# Side-chain requirements at a nanobody–thioredoxin interface

The site on this thioredoxin from Rikenellaceae mixes exposed nonpolar side chains with charges of both signs, spread over helices, strands and a loop. A binder must cover the nonpolar surface without stripping water from charged groups that it cannot pair. All structures and effects on binding described here come from computational prediction, and none has been measured in a laboratory.

Target sequence: MSDFDGIIHSERLMLVDFYATWCGACKAMDPTLDRVALAMSDMVTIVRIDTSSASSRELVRRYNIVAVPTLMLFFRGECLWRDSGIVSFDRLRSVIRRNRAISRY

Starting nanobody sequence: QVQLQESGGGLVQPGGSLRLSCAASGSISSIYAMGWYRQAPGKQREQVATIYGRDVKFYADSVKGRFTISRDNAKNTVYLQMNSLKPEDTAVYYCNAKRFGGGGGNLDSWGQGTQVTVSS

Folding the sequences together gives this model.
């Protein structure tokens, strides 16, 4: 409840960024995520989860987050896509657009 | 840097209502979520309600159906309408903003807090 499940059961595509504060690759994703948020706000909503926080331990275990950053795309609770490491804007845009057509149902 | 200014707290009887406001100023262009947390004496701070992006809303189970979060996008202001208040809602309520940038650190900004007391 005060939890992730409510967020990912949204009628919006949810892009979830699992990151850690010590992680340089996660820092490198900041401009890309900002660009996605600005350019694609009508298609996707972004949430960032700090894996170094004690409050995230259950989520890290549940989704087997073994590397950061890990990006997951959810619609109505279902994970449609997942990737770890640095992901380009073009790849994120492609993934979001492809799954937007699906989410319209 | 983001500055958050809360208002609207106070003392209210059980069953009553309050509306909290929080205005964001400063480096607000990268804010991707705004919301409210609360902390009662001796307890850990807990998330109450958050708006992510345009309109994805999260509510803690303990407040669902009683509290409503809303946002004035033009003013970067978030509101928490609190109805049917109970003594267990007594806490300091903190406005929170989450933003991109700052290198993967905790980019949460917090207000100073506003006291809500529900008591007969």

Residues are numbered sequentially along each chain, not by an antibody numbering scheme. All mutations are in the binder, whose CDR1, CDR2 and CDR3 loops face the target. Each variant is made from the running best, initially the starting design, and compared with it.

## CDR2 and CDR3 around the target's strands

For the binder carrying V56W, the predicted association with the target is strongly disfavored relative to the running best. Val56 in CDR2 sits against the target's Ser10, Arg12, Met14 and Thr45, where a loop meets the strands. The tryptophan variant cannot be placed reliably on the target, which suggests that a space suited to valine is too small for an indole ring.

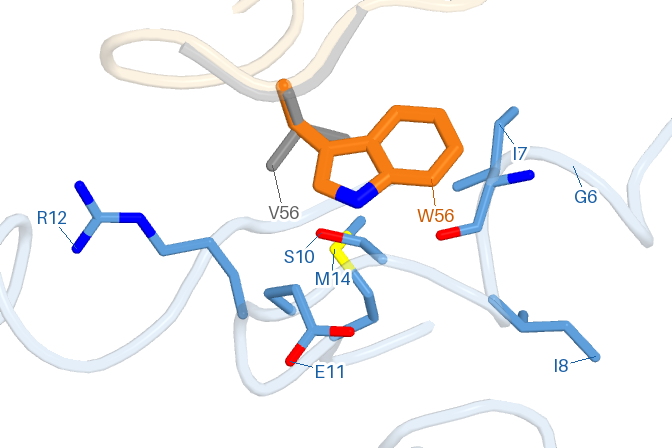
V56W laid onto the earlier pose near the target's Ser10, Arg12 and Met14, with the old side chain gray, the new one orange and target residues blue. Each close-up shows one of several predicted models, with close polar atoms joined by dashes; the text follows the consensus of the predictions, so the two can differ.

F100N on the binder sends predicted binding far below the running best. Phe100 in CDR3 lies between the target's helical Leu33, Asp34 and Ala37 and its strand residues Ile46 and Arg48. No dependable complex emerges with asparagine, whose small polar amide is probably a poor cover for this largely nonpolar patch.

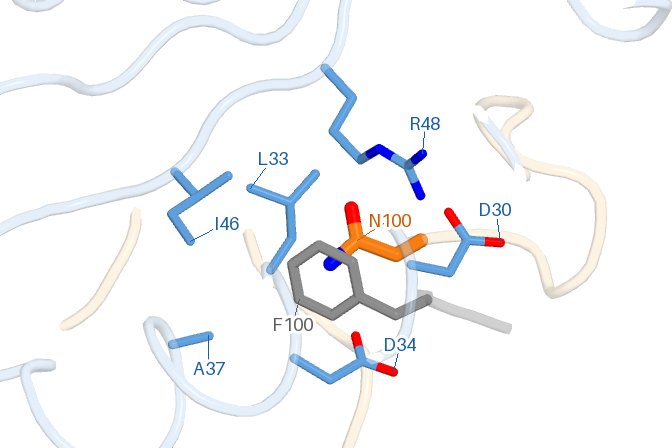
F100N among the target's Leu33, Asp34, Ala37, Ile46 and Arg48.

The G53K variant is predicted to be a much weaker binder than the running best. Gly53 in CDR2 only grazes the target's Thr45, and with lysine the binding geometry becomes uncertain. So slight a contact does not explain the loss, but the loop may need glycine's backbone freedom or lack room for a side chain.

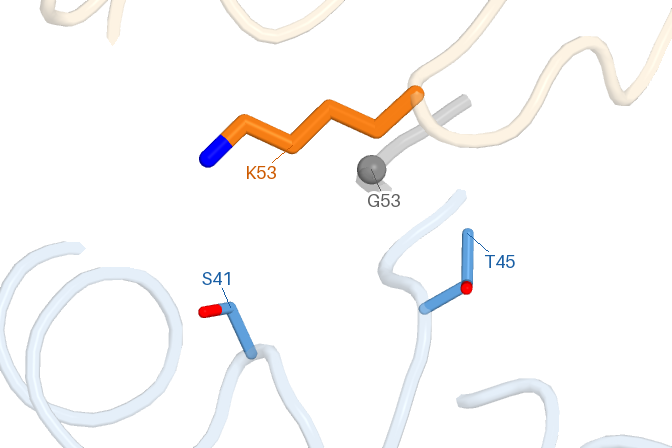
G53K beside the target's Ser41 and Thr45.

With F100Y, predicted binding weakens sharply. Tyrosine retains the ring that meets the target's Leu33, Ala37 and Ile46, yet the variant has no well-defined position on the target. Aromatic character alone therefore seems insufficient, perhaps because the added hydroxyl finds neither space nor a hydrogen-bond partner.

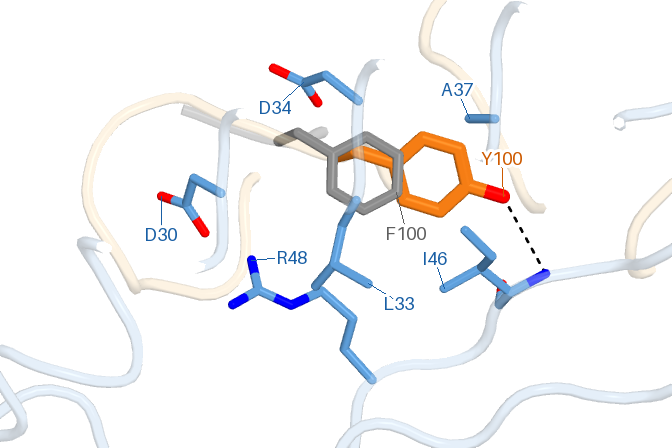
F100Y with the target's Leu33, Asp34, Ala37, Ile46 and Arg48.

Following S30N and G53K together, the binder is expected to bind the target far more weakly. Ser30 in CDR1 and Gly53 make only marginal contact with the target's Asp34 and Thr45, respectively, and the double mutant yields no trustworthy pose. G53K is already damaging alone, so the effect of Asn30 remains unknown.

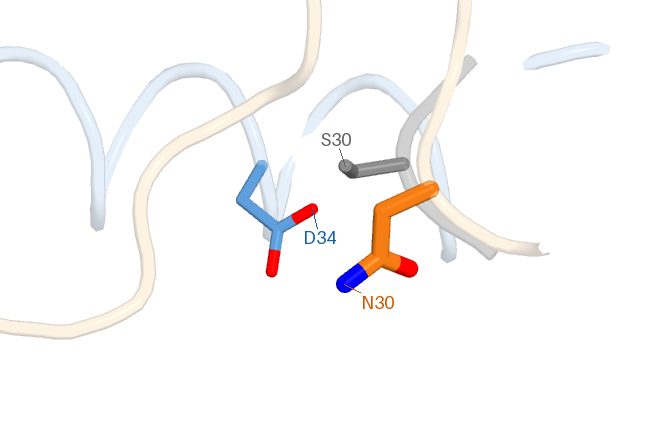
S30N near the target's Asp34.

For the binder carrying D55S, the computed association is heavily disfavored. Asp55 in CDR2 forms a salt bridge with Arg12 in the target's loop. Serine is shorter and neutral, and the complex is no longer modelled with confidence, pointing to the charge pair as an anchor. The starting design remains the running best.

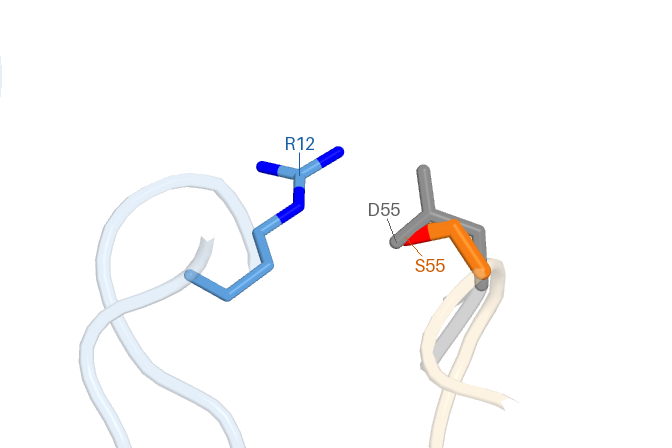
D55S laid onto the earlier pose, opposite the target's Arg12.

## CDR1 and the charged edges of the site

S30H on the binder raises predicted binding above the running best. Where serine only brushes the target's Asp34, histidine hydrogen-bonds to it and rests against both Asp34 and Leu38. The imidazole plausibly helps by combining greater reach, a donor group and a flat surface. Elsewhere, the binder's Lys64 gains a salt bridge to the target's Asp3, while Arg54 loses contact with the target's Ser41 and Gly103 loses a backbone hydrogen bond to the target's Asp30. His30 is carried forward.

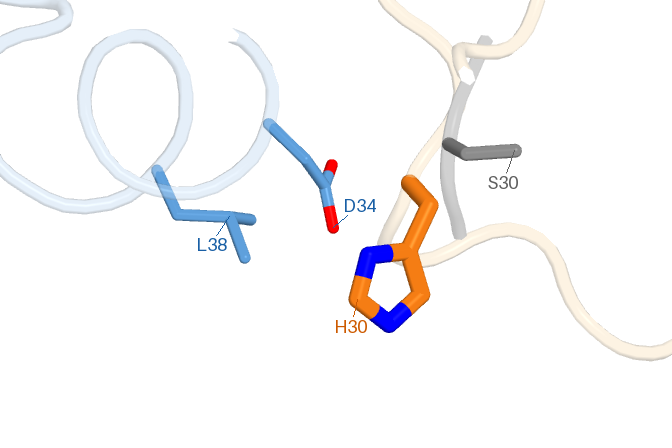
S30H with the target's Asp34 and Leu38.

The D55W variant is a far weaker binder than the running best in the prediction. The salt bridge to the target's Arg12 is forfeited, and no credible arrangement of the complex remains. Tryptophan can stack against arginine in other settings, but here it apparently cannot stand in for a carboxylate.

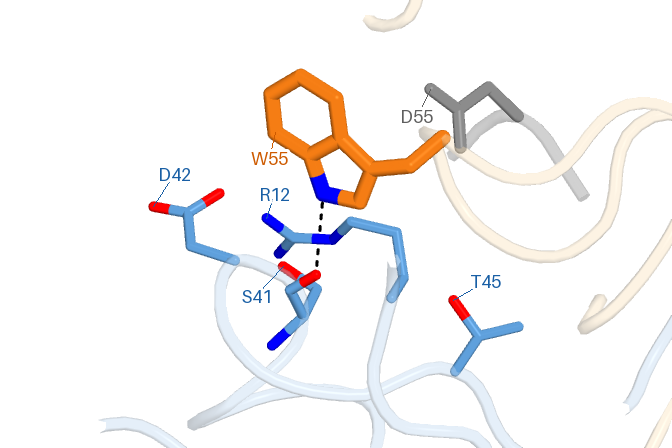
D55W near the target's Arg12, Ser41, Asp42 and Thr45.

With D55I and F100Q combined, modelled binding falls steeply. Isoleucine cannot pair with the charge of the target's Arg12, and glutamine offers a polar amide to the patch around the target's Leu33 and Ile46. The pose is unresolved, and either mutation could be responsible, since both positions are sensitive to other single changes.

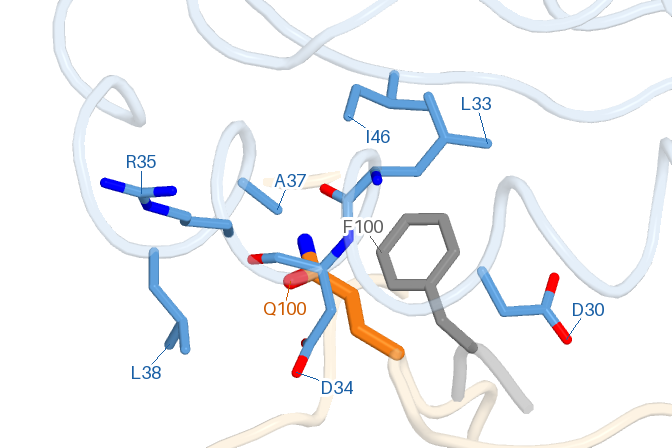
F100Q laid onto the earlier pose near the target's Leu33, Ala37 and Ile46.

Following Y32F, the binder is predicted to bind about as strongly as before. Tyr32 in CDR1 leans on the target's Arg48, whereas phenylalanine makes only glancing contact with Ile46 and Arg48. The hydroxyl seems to contribute little, and the running best keeps its tyrosine.

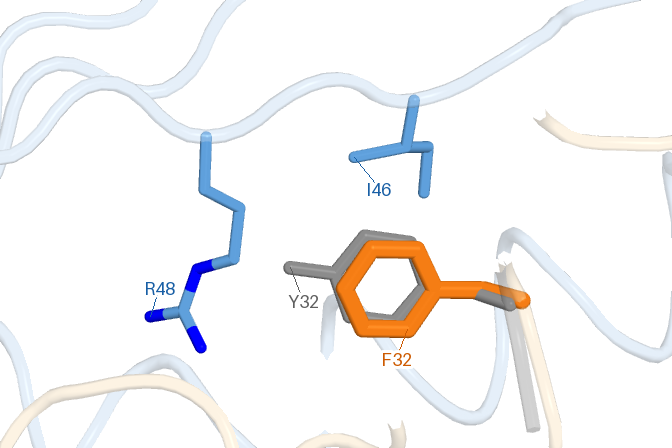
Y32F beside the target's Ile46 and Arg48.

For the binder carrying Y32W, the predicted association is favored over the running best. Tryptophan preserves the contact with the target's Arg48 and extends it to Val47 on the same strand. The broader ring probably covers more of the strand than either tyrosine or phenylalanine can. Trp32 joins His30 in the running best.

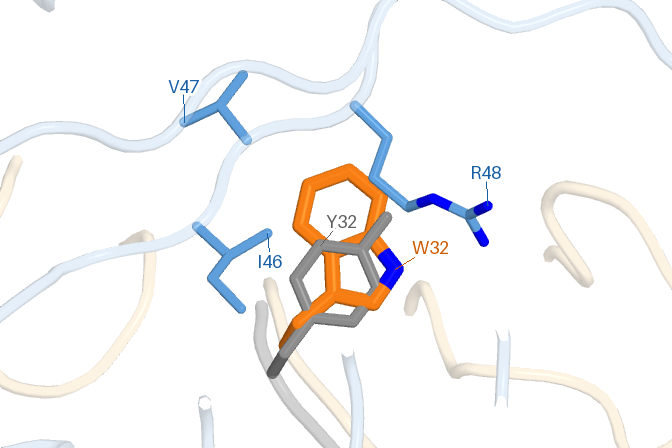
Y32W along the target's Ile46, Val47 and Arg48.

D55E on the binder brings computed binding down, though less severely than the earlier replacements of Asp55. Glutamate keeps the salt bridge to the target's Arg12 and also lies against that residue, so the contacts do not account for the decline. The negative charge appears to preserve the pose, while the extra methylene may cost flexibility or strain the pairing. Asp55 stays.

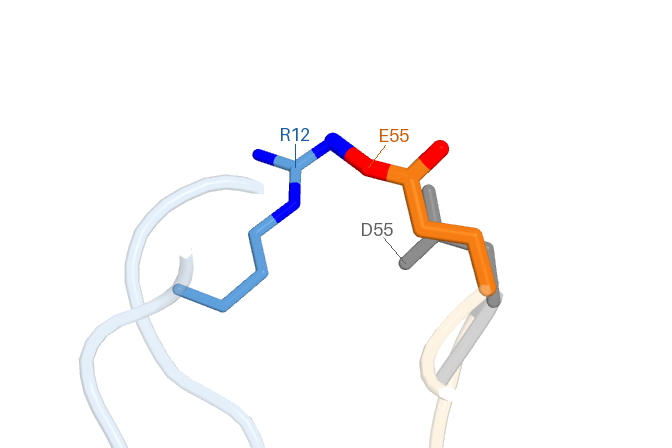
D55E facing the target's Arg12.

## The CDR3 loop and the middle of CDR2

The F100S variant is expected to be a much weaker binder than the running best. Serine is too small to bridge from the target's Leu33 and Ala37 to Ile46, and the binder has no reliable placement. Together with the asparagine and tyrosine results, this suggests that the patch needs a side chain that is both bulky and wholly nonpolar.

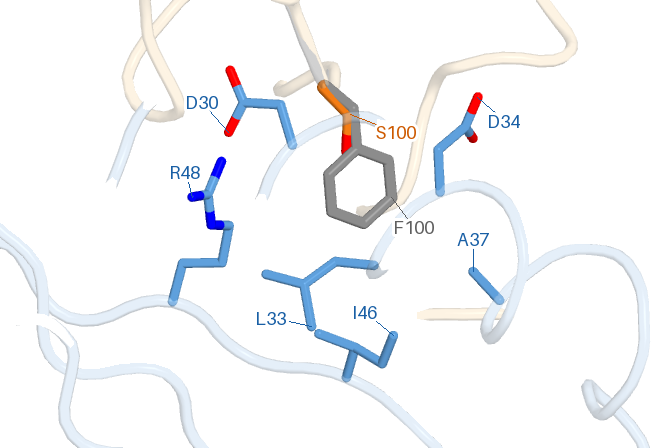
F100S laid onto the earlier pose among the target's Leu33, Asp34, Ala37, Ile46 and Arg48.

With N106W, predicted binding weakens greatly. In the running best, Asn106 of CDR3 hydrogen-bonds to Tyr19 on a target strand. The tryptophan variant gives no convincing complex, which could reflect the loss of that bond, crowding by the ring, or both.

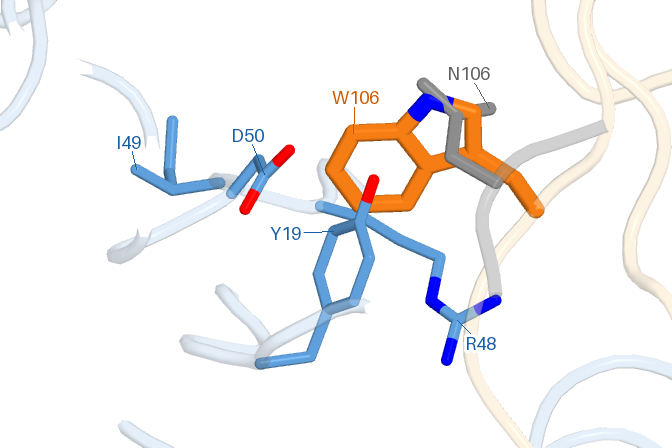
N106W laid onto the earlier pose near the target's Tyr19, Arg48 and Asp50.

Following G53A and D55N, the binder is modelled as binding far more weakly. Alanine adds a methyl group where glycine skims the target's Thr45, and asparagine keeps the shape of aspartate without the charge that pairs with the target's Arg12. The pose is again uncertain. Loss of the salt bridge fits the other results at position 55, but the two mutations cannot be separated.

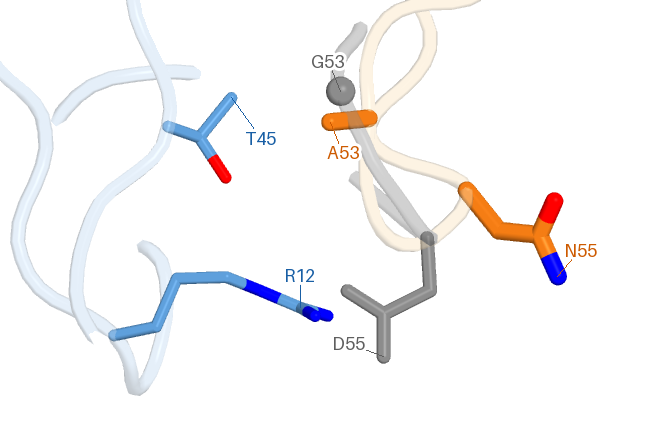
G53A and D55N with the target's Thr45 and Arg12.

For the binder carrying G104N, the association is computed to be more favorable than for the running best. Position 104 in CDR3 makes a backbone hydrogen bond to the target's helical Asp30 both before and after the mutation, so the contacts leave the gain unexplained. Asparagine tolerates some backbone conformations typical of glycine while being less flexible, and it may steady this glycine-rich loop. Asn104 is carried forward.

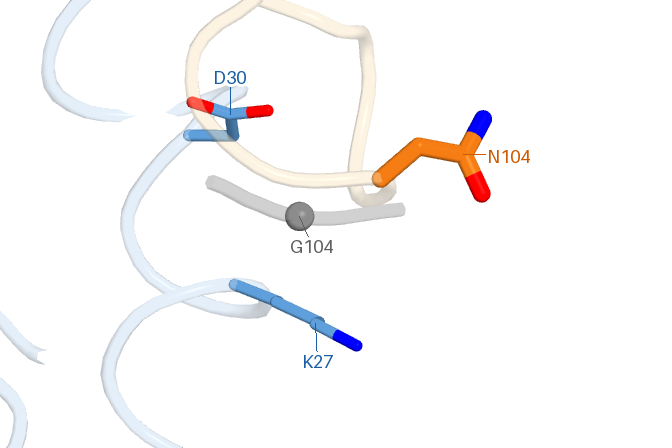
G104N near the target's Lys27 and Asp30.

## The aromatic and aliphatic contacts around CDR2

W32F with V56L on the binder puts predicted binding far below the running best, and the pose shifts. Position 32 leaves the target's Arg48 to lie against Ile7, Met14, Thr45 and Val47. Position 56 moves from the target's Ile7, Ser10, Arg12, Met14 and Thr45 to Gly6, His9 and Ser10.

The binder's His30 gives up its hydrogen bond and contact with the target's Asp34 and meets Ala37, while Tyr52 trades the target's Val47 for Gly6. A new salt bridge from the binder's Lys98 to the target's Asp3 evidently does not compensate. Phe32 is tolerated in an earlier background, so leucine may be the poorer fit, but no variant isolates it. Neither mutation is kept.

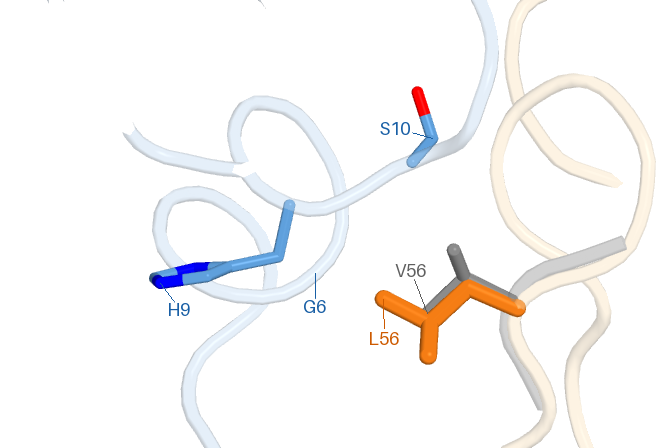
V56L near the target's Gly6, His9 and Ser10, with the old binder laid onto the new pose.

The variant with R54T and F58A, both in CDR2, is predicted to be a stronger binder than the running best. Arg54 contacts the target's Ser41 and Asp42 but holds a positive charge close to Arg12, whereas threonine is neutral and only skirts Arg12. Phe58 lies against the target's Ser2 and Asp3, and alanine instead meets Asp3 and Ile7 on the N-terminal helix.

The binder's Tyr59 gains a backbone hydrogen bond to the target's Asp3, while Tyr52 loses its hydrogen bond to that residue and Val56 loses contact with the target's Ser10. Relief of charge repulsion and a closer approach to the helix are both plausible causes, and neither mutation can be credited alone. Both are kept.

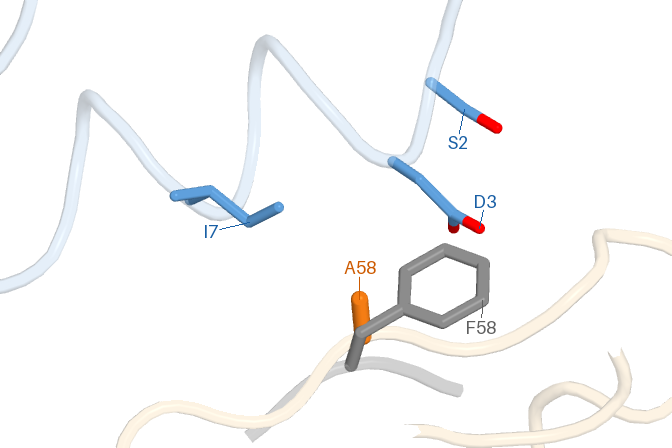
F58A with the target's Ser2, Asp3 and Ile7.

## The complete interface

The best design overall carries S30H, Y32W, R54T, F58A and G104N. It is predicted to bind far better than the starting design, and its interface is modelled with confidence.

Final nanobody sequence: QVQLQESGGGLVQPGGSLRLSCAASGSISHIWAMGWYRQAPGKQREQVATIYGTDVKAYADSVKGRFTISRDNAKNTVYLQMNSLKPEDTAVYYCNAKRFGGGNGNLDSWGQGTQVTVSS

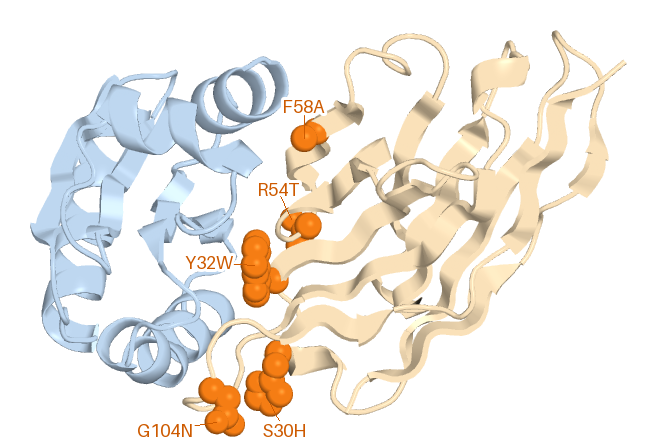
The whole final complex, with the target pale blue, the binder pale orange and the side chains that differ from the start shown as orange spheres.

## What this target wants from a binder

The predictions favor a binder anchored by Phe100, in the patch around the target's Leu33, Ala37 and Ile46, and by Asp55, a short carboxylate paired with the target's Arg12. Between these sites they favor a compact Val56 against the target's Met14 and Thr45, with glycine retained at binder position 53. The binder's Tyr52, never varied, covers the target's Ile7 and Val47.

Around this core, the predictions favor a broad ring, Trp32, over the target's Val47 and Arg48, and a donor with reach, His30, at the target's Asp34. The CDR3 backbone at Gly101, Gly103, Asn104 and Gly105 hydrogen-bonds to the target's Asp30, while Asn106 rests against its Tyr19. A neutral Thr54 and a small Ala58 are favored as a pair, with the backbone of Tyr59 meeting the target's Asp3.

On the same computed evidence, the binder changes to avoid are polar groups at position 100, even tyrosine's hydroxyl, a neutral or longer side chain at 55, lysine at 53, and tryptophan at 56 or 106.